# Redesigning a minibinder for a Pedobacter UPF0225 protein

The starting design is a helical minibinder of 63 residues that rests its first and third helices against strands and loops of its target, the Pedobacter UPF0225 protein D7004_06760. All structures and outcomes here come from computation, with no affinity measured.

Target sequence, possibly one domain of the protein: MNISNCPCGSGLQYENCCQPYHLKVADAPTAEALMRSRYSAFVVADGDYLYETTHPNKRKGNSKDAYLQSAKNTKWLKLEIISAGYDIVEFKAFYLNKKFQTDVLHEKSNFKLIDEKWYYVDGQFY

Starting binder: QPDVDVDAVFDLIEKYAKITSDIDEAADLVLEEAGLIEGDSPEERRIYENQREIIEIYLERIQ

The two are predicted to dock like this:
């Protein structure tokens, strides 16, 4: 299946939004861009991208394959950005539950810029 | 509330995406064959509408 519209909901095509980051042609320039690209990586099951963009101290010994399997376990429906600051992004990610209905993950995520690359650190869940 | 056979619903989504490009028509067929009916209460109608929305999202991704 070809993905044309970016899963992150930016309104751009994937190849002009998150795909360059997944292909490692460019780095996400802001915390919001990183968060959007990580959401898209969950949708397209890009475990390498999820692993590499998680702060090394927060990987908890998980392998790239563990991130891949995590991405495959959830069927994501859409992303809504509530607010985006310099290093913190609040969002709602909507997903399919076992009753074939929409549930929501509401998170305020922390990010850190290290050597000109953004990393996901951790988050608060609501 | 009854559990739904999610895998069966996705099989139907793939089936009807190949039969018609009309999202509304495909969603109707998936809902009908999956036995996902619009109930009588406001809550049951909201659930049905949510389930239709999910089906439409995946039909659009396949298109």
């Amino acid at each position: 299946m070809n993905i044309s519209n970016c899963p992150c909901g930016s309104g751009l095509q994937y190849e002009n939004c998150c795909q360059p980051y997944h292909l490692k042609v460019a780095d996400a320039p802001t915390a919001e861009a990183l968060m959007r690209s990580r959401y898209s990586a969950f949708v397209v099951a890009d475990g390498d991208y999820l692993y590499e963009t998680t702060h090394p101290n927060k990987r908890k010994g998980n392998s790239k394959d563990a991130y891949l399997q995590s991405a495959k376990n959830t069927k994501w429906l859409k992303l809504e950005i509530i607010s985006a600051g310099y290093d913190i992004v609040e969002f709602k990610a909507f997903y399919l539950n076992k009753k074939f209905q929409t549930d929501v993950l509401h998170e305020k995520s922390n990010f850190k810029l290290i050597d000109e690359k953004w990393y996901y650190v951790d988050g608060q869940f609501y | 509330q009854p559990d739904v056979d999610v895998d069966a619903v996705f099989d139907l989504i793939e089936k009807y995406a190949k039969i018609t490009s009309d999202i509304d028509e495909a969603a109707d067929l998936v809902l009908e064959e999956a036995g996902l009916i619009e109930g009588d209460s406001p809550e049951e109608r909201r659930i049905y509408e949510n389930q239709r929305e999910i089906i439409e999202i995946y039909l659009e991704r396949i298109q």

The binder's Val4, Val6, Val9, Phe10, Ile54 and Ile55 gather around Phe100 in a target strand. Along helix 3, Ile54, Ile57 and Tyr58 cover the target's Leu77, while Asn50, Gln51 and Arg61 hydrogen-bond to the target backbone. Each mutant is made from, and compared with, the best design so far, called the working design.

## I54R

I54R is predicted to bind more weakly. Ile54, in helix 3, lies against the target's Leu77, Leu96, Phe100 and Gln101, and with arginine there the model finds no reliable placement for the binder. A charged group probably sits poorly on this largely nonpolar patch.

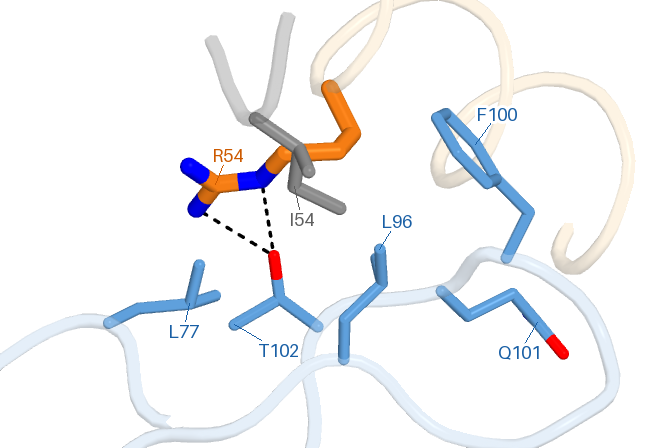
I54R, with the old side chain in gray, the new one in orange, and target residues including Leu77, Leu96 and Phe100 in blue. Here and below, any dashes link polar atoms that lie close in one sampled model; the description keeps to bonds found in a majority of the models.

## N50S/I54A

The N50S/I54A mutant underperforms in silico. It shortens both Asn50, which hydrogen-bonds to the target's Thr102, and Ile54, which covers the nonpolar patch, and the binding mode becomes uncertain. Alanine may leave a hollow, but either mutation could be responsible.

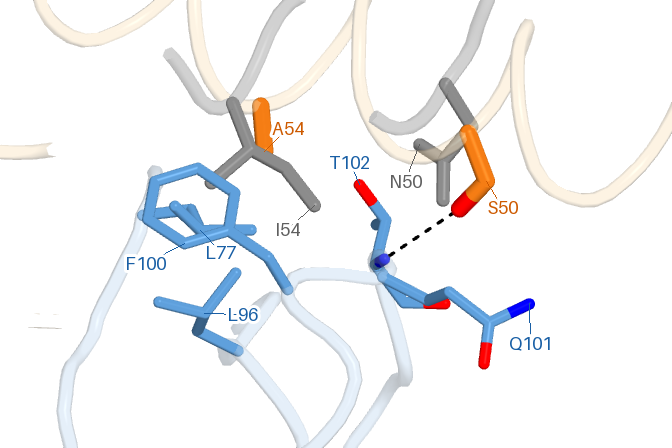
N50S/I54A beside the target's Leu77, Leu96, Phe100, Gln101 and Thr102.

## V6W/Y58M

With V6W/Y58M, predicted binding is reduced. Val6 in helix 1 normally touches the target's Phe100, and Tyr58 its Leu77, but the mutant has no dependable pose. Tryptophan may be too bulky, or methionine a poor substitute for a flat ring; the pair cannot tell us which.

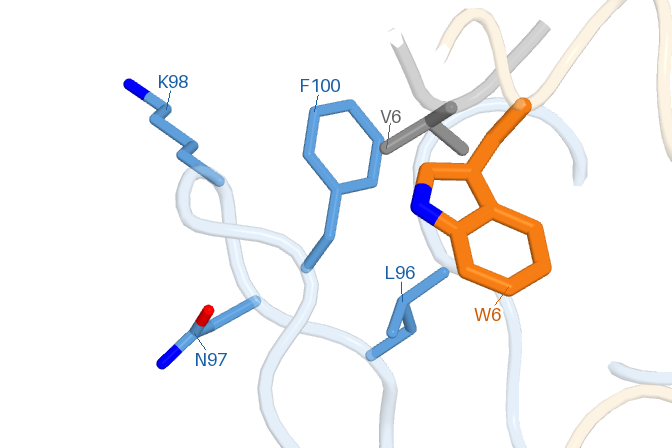
V6W near the target's Leu96, Asn97, Lys98 and Phe100.

## I57V

I57V is less likely to bind, by the model. Ile57 leans on the target's Leu77, and removing a single carbon leaves the docking uncertain. That suggests the contact needs isoleucine's full reach.

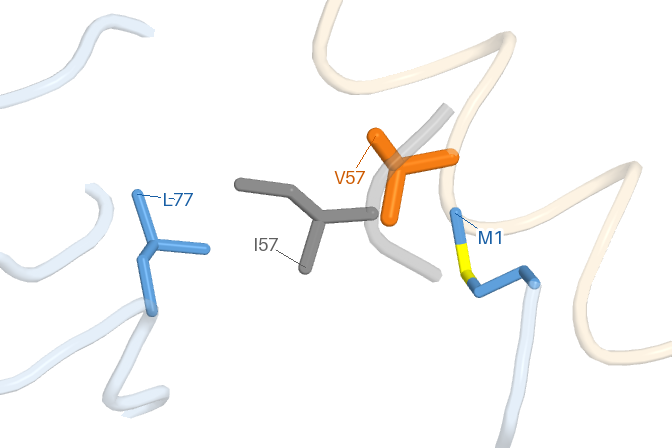
I57V with the target's Met1 and Leu77.

## F10W/I55F

Weaker binding is predicted for F10W/I55F. Phe10 meets the target's Lys75, Leu96 and Phe100, and Ile55 also touches Phe100. Enlarging both may overcrowd this region, though there is no trustworthy mutant structure to confirm it.

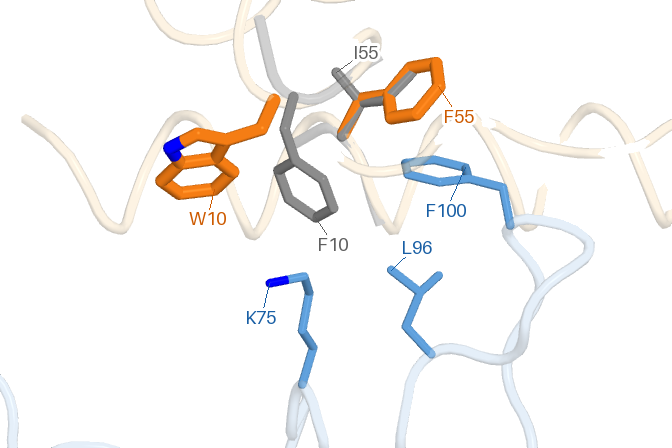
F10W/I55F laid onto the earlier design's pose, with the target's Lys75, Leu96 and Phe100.

## V6I

V6I is predicted to bind far more tightly and becomes the working design. Isoleucine keeps valine's contact with the target's Phe100 and also reaches Lys98. Elsewhere, the binder's Gln51 gains a hydrogen bond to the Phe100 backbone, while Gln1 leaves the target's Lys99. The extra carbon plausibly fills spare room beside the target loop while preserving valine's branched shape.

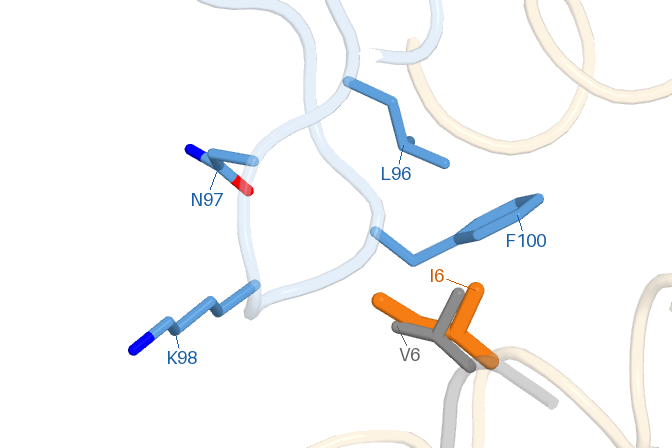
V6I beside the target's Leu96, Asn97, Lys98 and Phe100.

## V9A/I57A

V9A/I57A underperforms the new working design in silico. Ala9 still touches the target's Phe100, but Ala57 no longer holds Leu77, and Asn50 loses its hydrogen bonds to the target's Thr102. Position 57 is the natural suspect given I57V, although V9A may contribute.

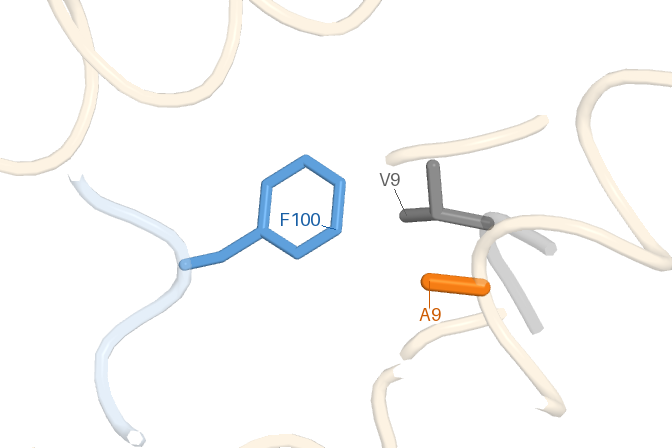
V9A next to the target's Phe100.

## I57W

Predicted binding is sharply reduced by I57W. Despite its size, tryptophan makes no lasting contact with the target, so this position's hold on Leu77 is lost, and Ile6 also slips off the target's Lys98. With smaller and larger replacements both faring poorly, position 57 seems to depend on shape.

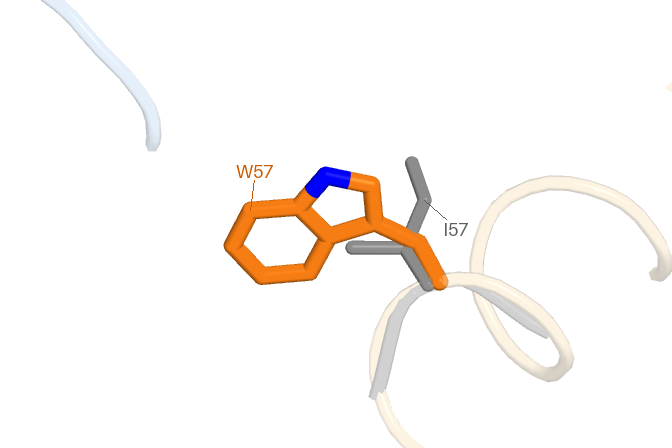
I57W, with the old binder laid onto the new pose and no target residue near enough to draw.

## N50T

N50T leaves predicted binding about the same and is not kept. Threonine gives up asparagine's hydrogen bonds to the target's Thr102 and rests against Gln101. New hydrogen bonds, from Ile47 to the target's Gln101 and from Tyr58 to its Trp76, may offset the losses here and around Phe100.

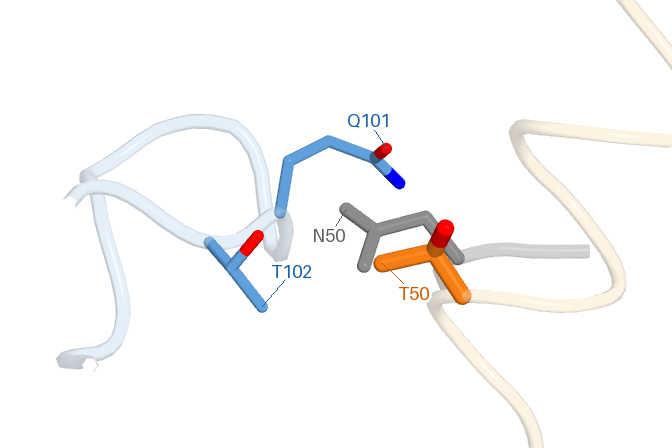
N50T with the target's Gln101 and Thr102.

## Q51T

By the model, Q51T is less likely to bind. Gln51 reaches from helix 3 to hydrogen-bond with the backbone of the target's Lys99 and Phe100, whereas the shorter threonine only packs against Phe100. The binder shifts: Asp3 and Val4 gain contacts with the target loop at Lys98 and Lys99, but Phe10 leaves Leu96 and Phe100. The gains apparently fall short of the cost.

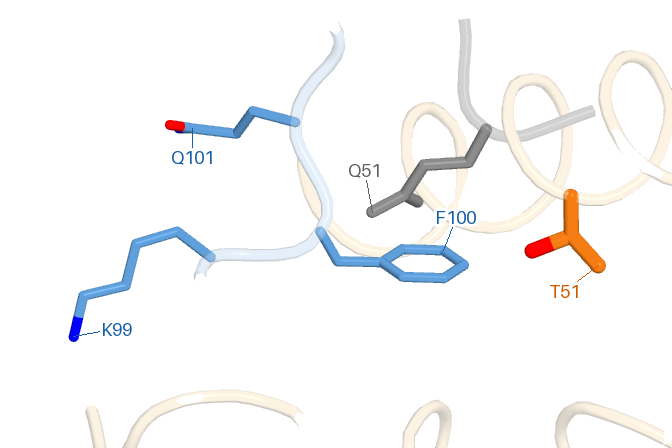
Q51T beside the target's Lys99, Phe100 and Gln101.

## L36Y

L36Y is predicted to bind far more weakly. Leu36 reaches the target's Phe100 from a binder loop, and with tyrosine no convincing complex emerges. A longer, rigid side chain with a polar tip may not fit among the residues surrounding that ring.

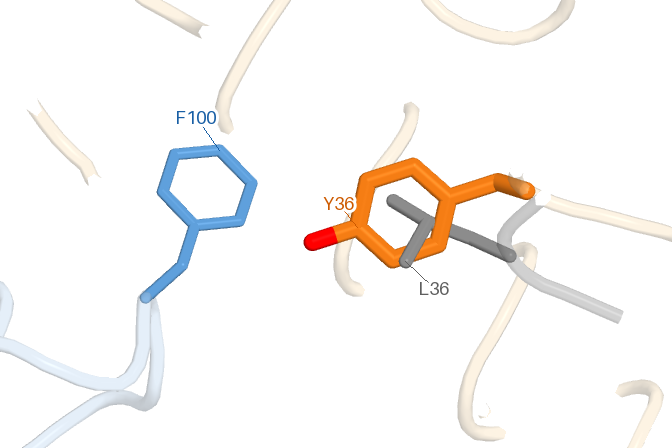
L36Y and the target's Phe100.

## N50S

On its own, N50S underperforms by a wide margin in silico. Asn50 both touches and hydrogen-bonds to the target's Thr102, while the serine mutant cannot be placed reliably. Threonine loses those bonds without penalty, so serine's problem may be too little bulk to pack in their place.

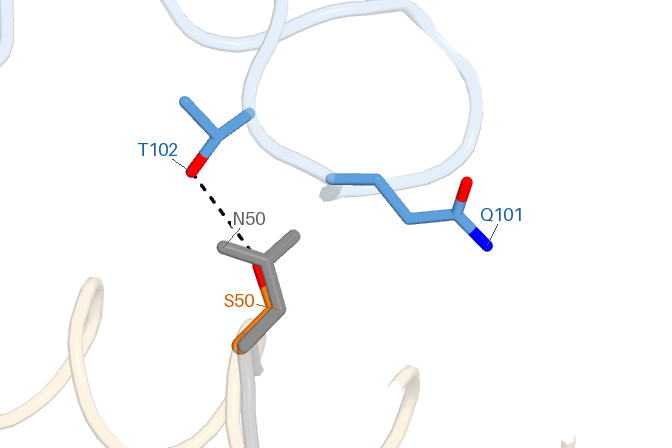
N50S near the target's Gln101 and Thr102.

## E53M

Predicted binding is essentially unchanged by E53M, so glutamate stays. Glu53 in helix 3 only grazes the target's Lys78, and methionine merely brushes Thr102. The position seems too peripheral for this loss of charge to matter.

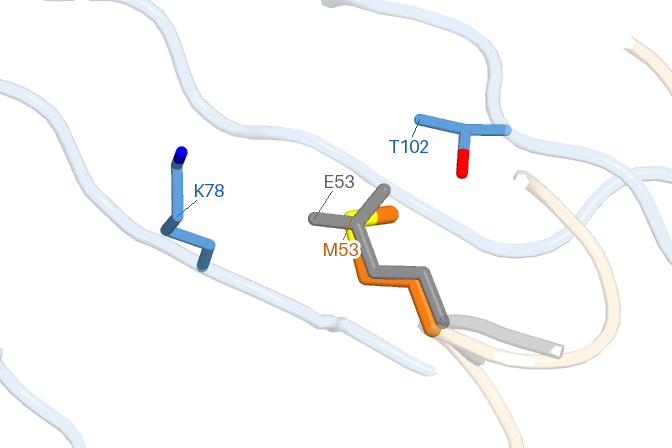
E53M with the target's Lys78 and Thr102.

## V4Y/Q51T

V4Y/Q51T outperforms the working design in silico, and both mutations are carried forward. In the binder's N-terminal loop, Tyr4 keeps valine's contacts with the target's Lys99 and Phe100 and adds a backbone-to-backbone hydrogen bond with Lys98. The binder shifts, Asp3 forms a salt bridge with the target's Lys99, and Thr51, lacking glutamine's hydrogen bonds, just skims Phe100.

Since Q51T alone is unfavorable, tyrosine makes the difference here. The backbone bond and salt bridge also appear with Q51T alone, so the benefit may come from the ring's broader packing surface.

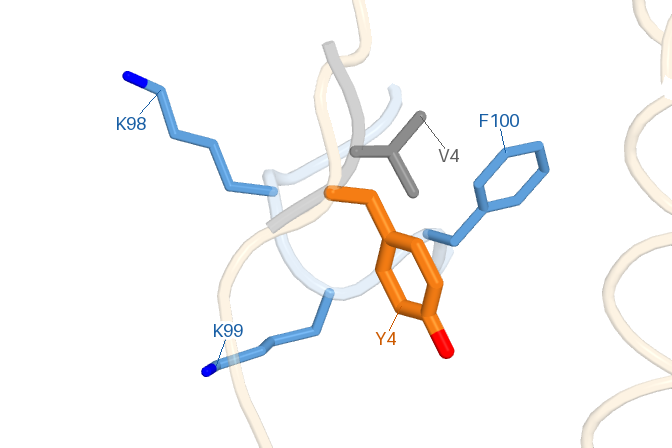
V4Y, with the old binder laid onto the new pose, beside the target's Lys98, Lys99 and Phe100.

## N50T on V4Y/V6I/Q51T

In this setting N50T improves predicted binding and joins the working design. After the shift, Asn50 lies against the target's Phe100 and hydrogen-bonds to its backbone. Threonine keeps the packing without the bond, and Ile6 gains contact with the target's Asn97. A methyl group may suit this aromatic neighbor, which would explain why a previously neutral mutation now helps.

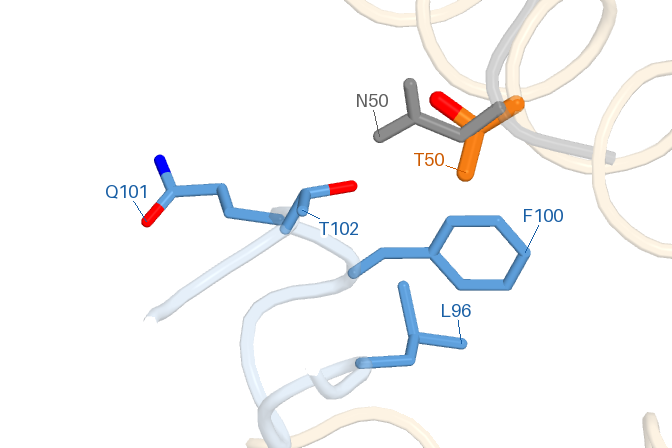
N50T with the target's Leu96, Phe100, Gln101 and Thr102.

## T50F

T50F is predicted to bind more weakly. Where threonine touches the target's Phe100, phenylalanine also reaches Leu77, Leu96, Gln101 and Thr102, while Ile6 loses the target's Asn97. The wider contacts do not explain the decline, though the ring might nudge helix 1 out of position.

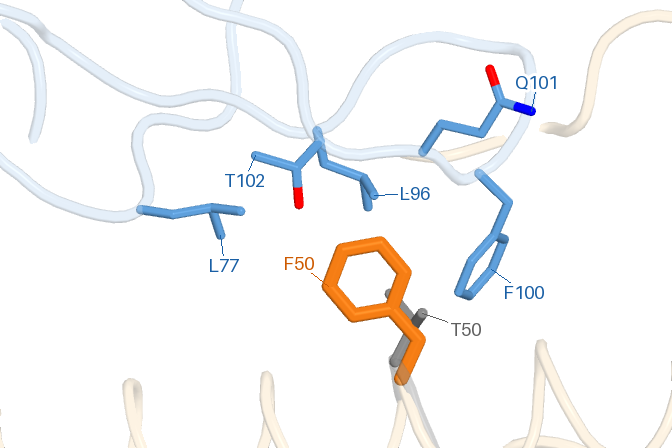
T50F among the target's Leu77, Leu96, Phe100, Gln101 and Thr102.

## I47V

I47V performs about equally in silico and is not adopted. Either side chain reaches the target's Phe100 from helix 3, so isoleucine's extra carbon appears dispensable here.

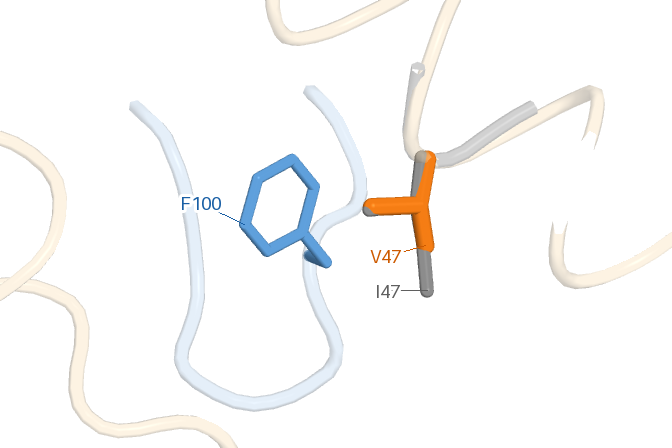
I47V next to the target's Phe100.

## I6Y/I47L

The model rates I6Y/I47L far less likely to bind. Ile6 nestles among the target's Lys75, Leu96, Asn97, Lys98 and Phe100, but tyrosine retains only Phe100, and Asp3 loses its salt bridge to the target's Lys99. Leu47 still touches Phe100. Poor fit at position 6 is the likelier cause, although neither mutation is tested alone.

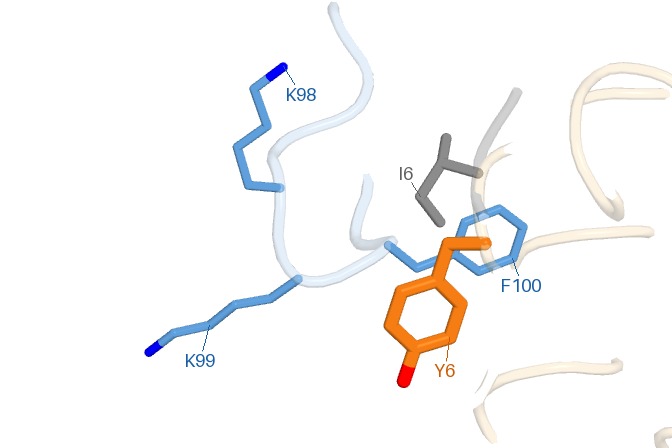
I6Y, with the old binder laid onto the new pose, near the target's Lys98, Lys99 and Phe100.

## L29M

L29M makes little difference to predicted binding, and leucine is retained. This helix 2 position has no persistent contact with the target in either form, which is consistent with the neutral result.

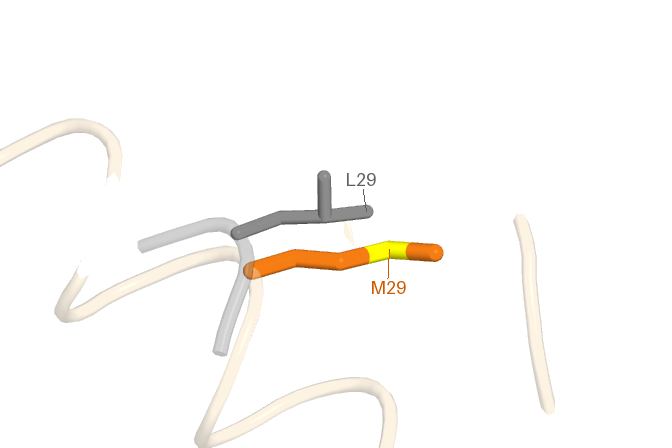
L29M, with no target residue close enough to draw.

## The final design: V4Y/V6I/N50T/Q51T

The best design overall is V4Y/V6I/N50T/Q51T. It is predicted to bind far more tightly than the starting design, and its interface is modelled with confidence.

Final binder: QPDYDIDAVFDLIEKYAKITSDIDEAADLVLEEAGLIEGDSPEERRIYETTREIIEIYLERIQ

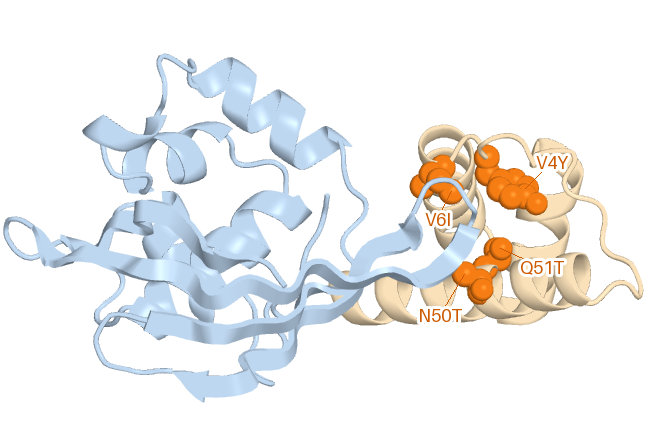
The final complex, with the target in pale blue, the binder in pale orange, and side chains that differ from the start as orange spheres.

## What this target wants

The predictions favor a closely fitted, mostly nonpolar cover for the target's Phe100, Leu96 and Leu77. The binder's Tyr4, Ile6, Val9, Ile47 and Thr50 surround Phe100, Phe10 and Ile54 meet Leu96, and Ile54 and Ile57 cover Leu77. Polar contacts line the edge: Asp3 and Asp7 form salt bridges with the target's Lys99 and Lys75, respectively, while Arg46 and Arg61 hydrogen-bond to its backbone.

Among the side chains tried, the model prefers isoleucine at positions 6, 54 and 57 and leucine at 36. It favors tyrosine at 4 alongside threonine at 51 and, in that setting, threonine at 50. Positions 29, 47 and 53 tolerate the substitutions tested.

The predictions argue against arginine at 54, shrinking or greatly enlarging 57, serine or phenylalanine at 50, tyrosine at 36, and Q51T alone. Larger aromatic side chains at 6, 10 and 55 also look risky, though that evidence comes only from double mutants.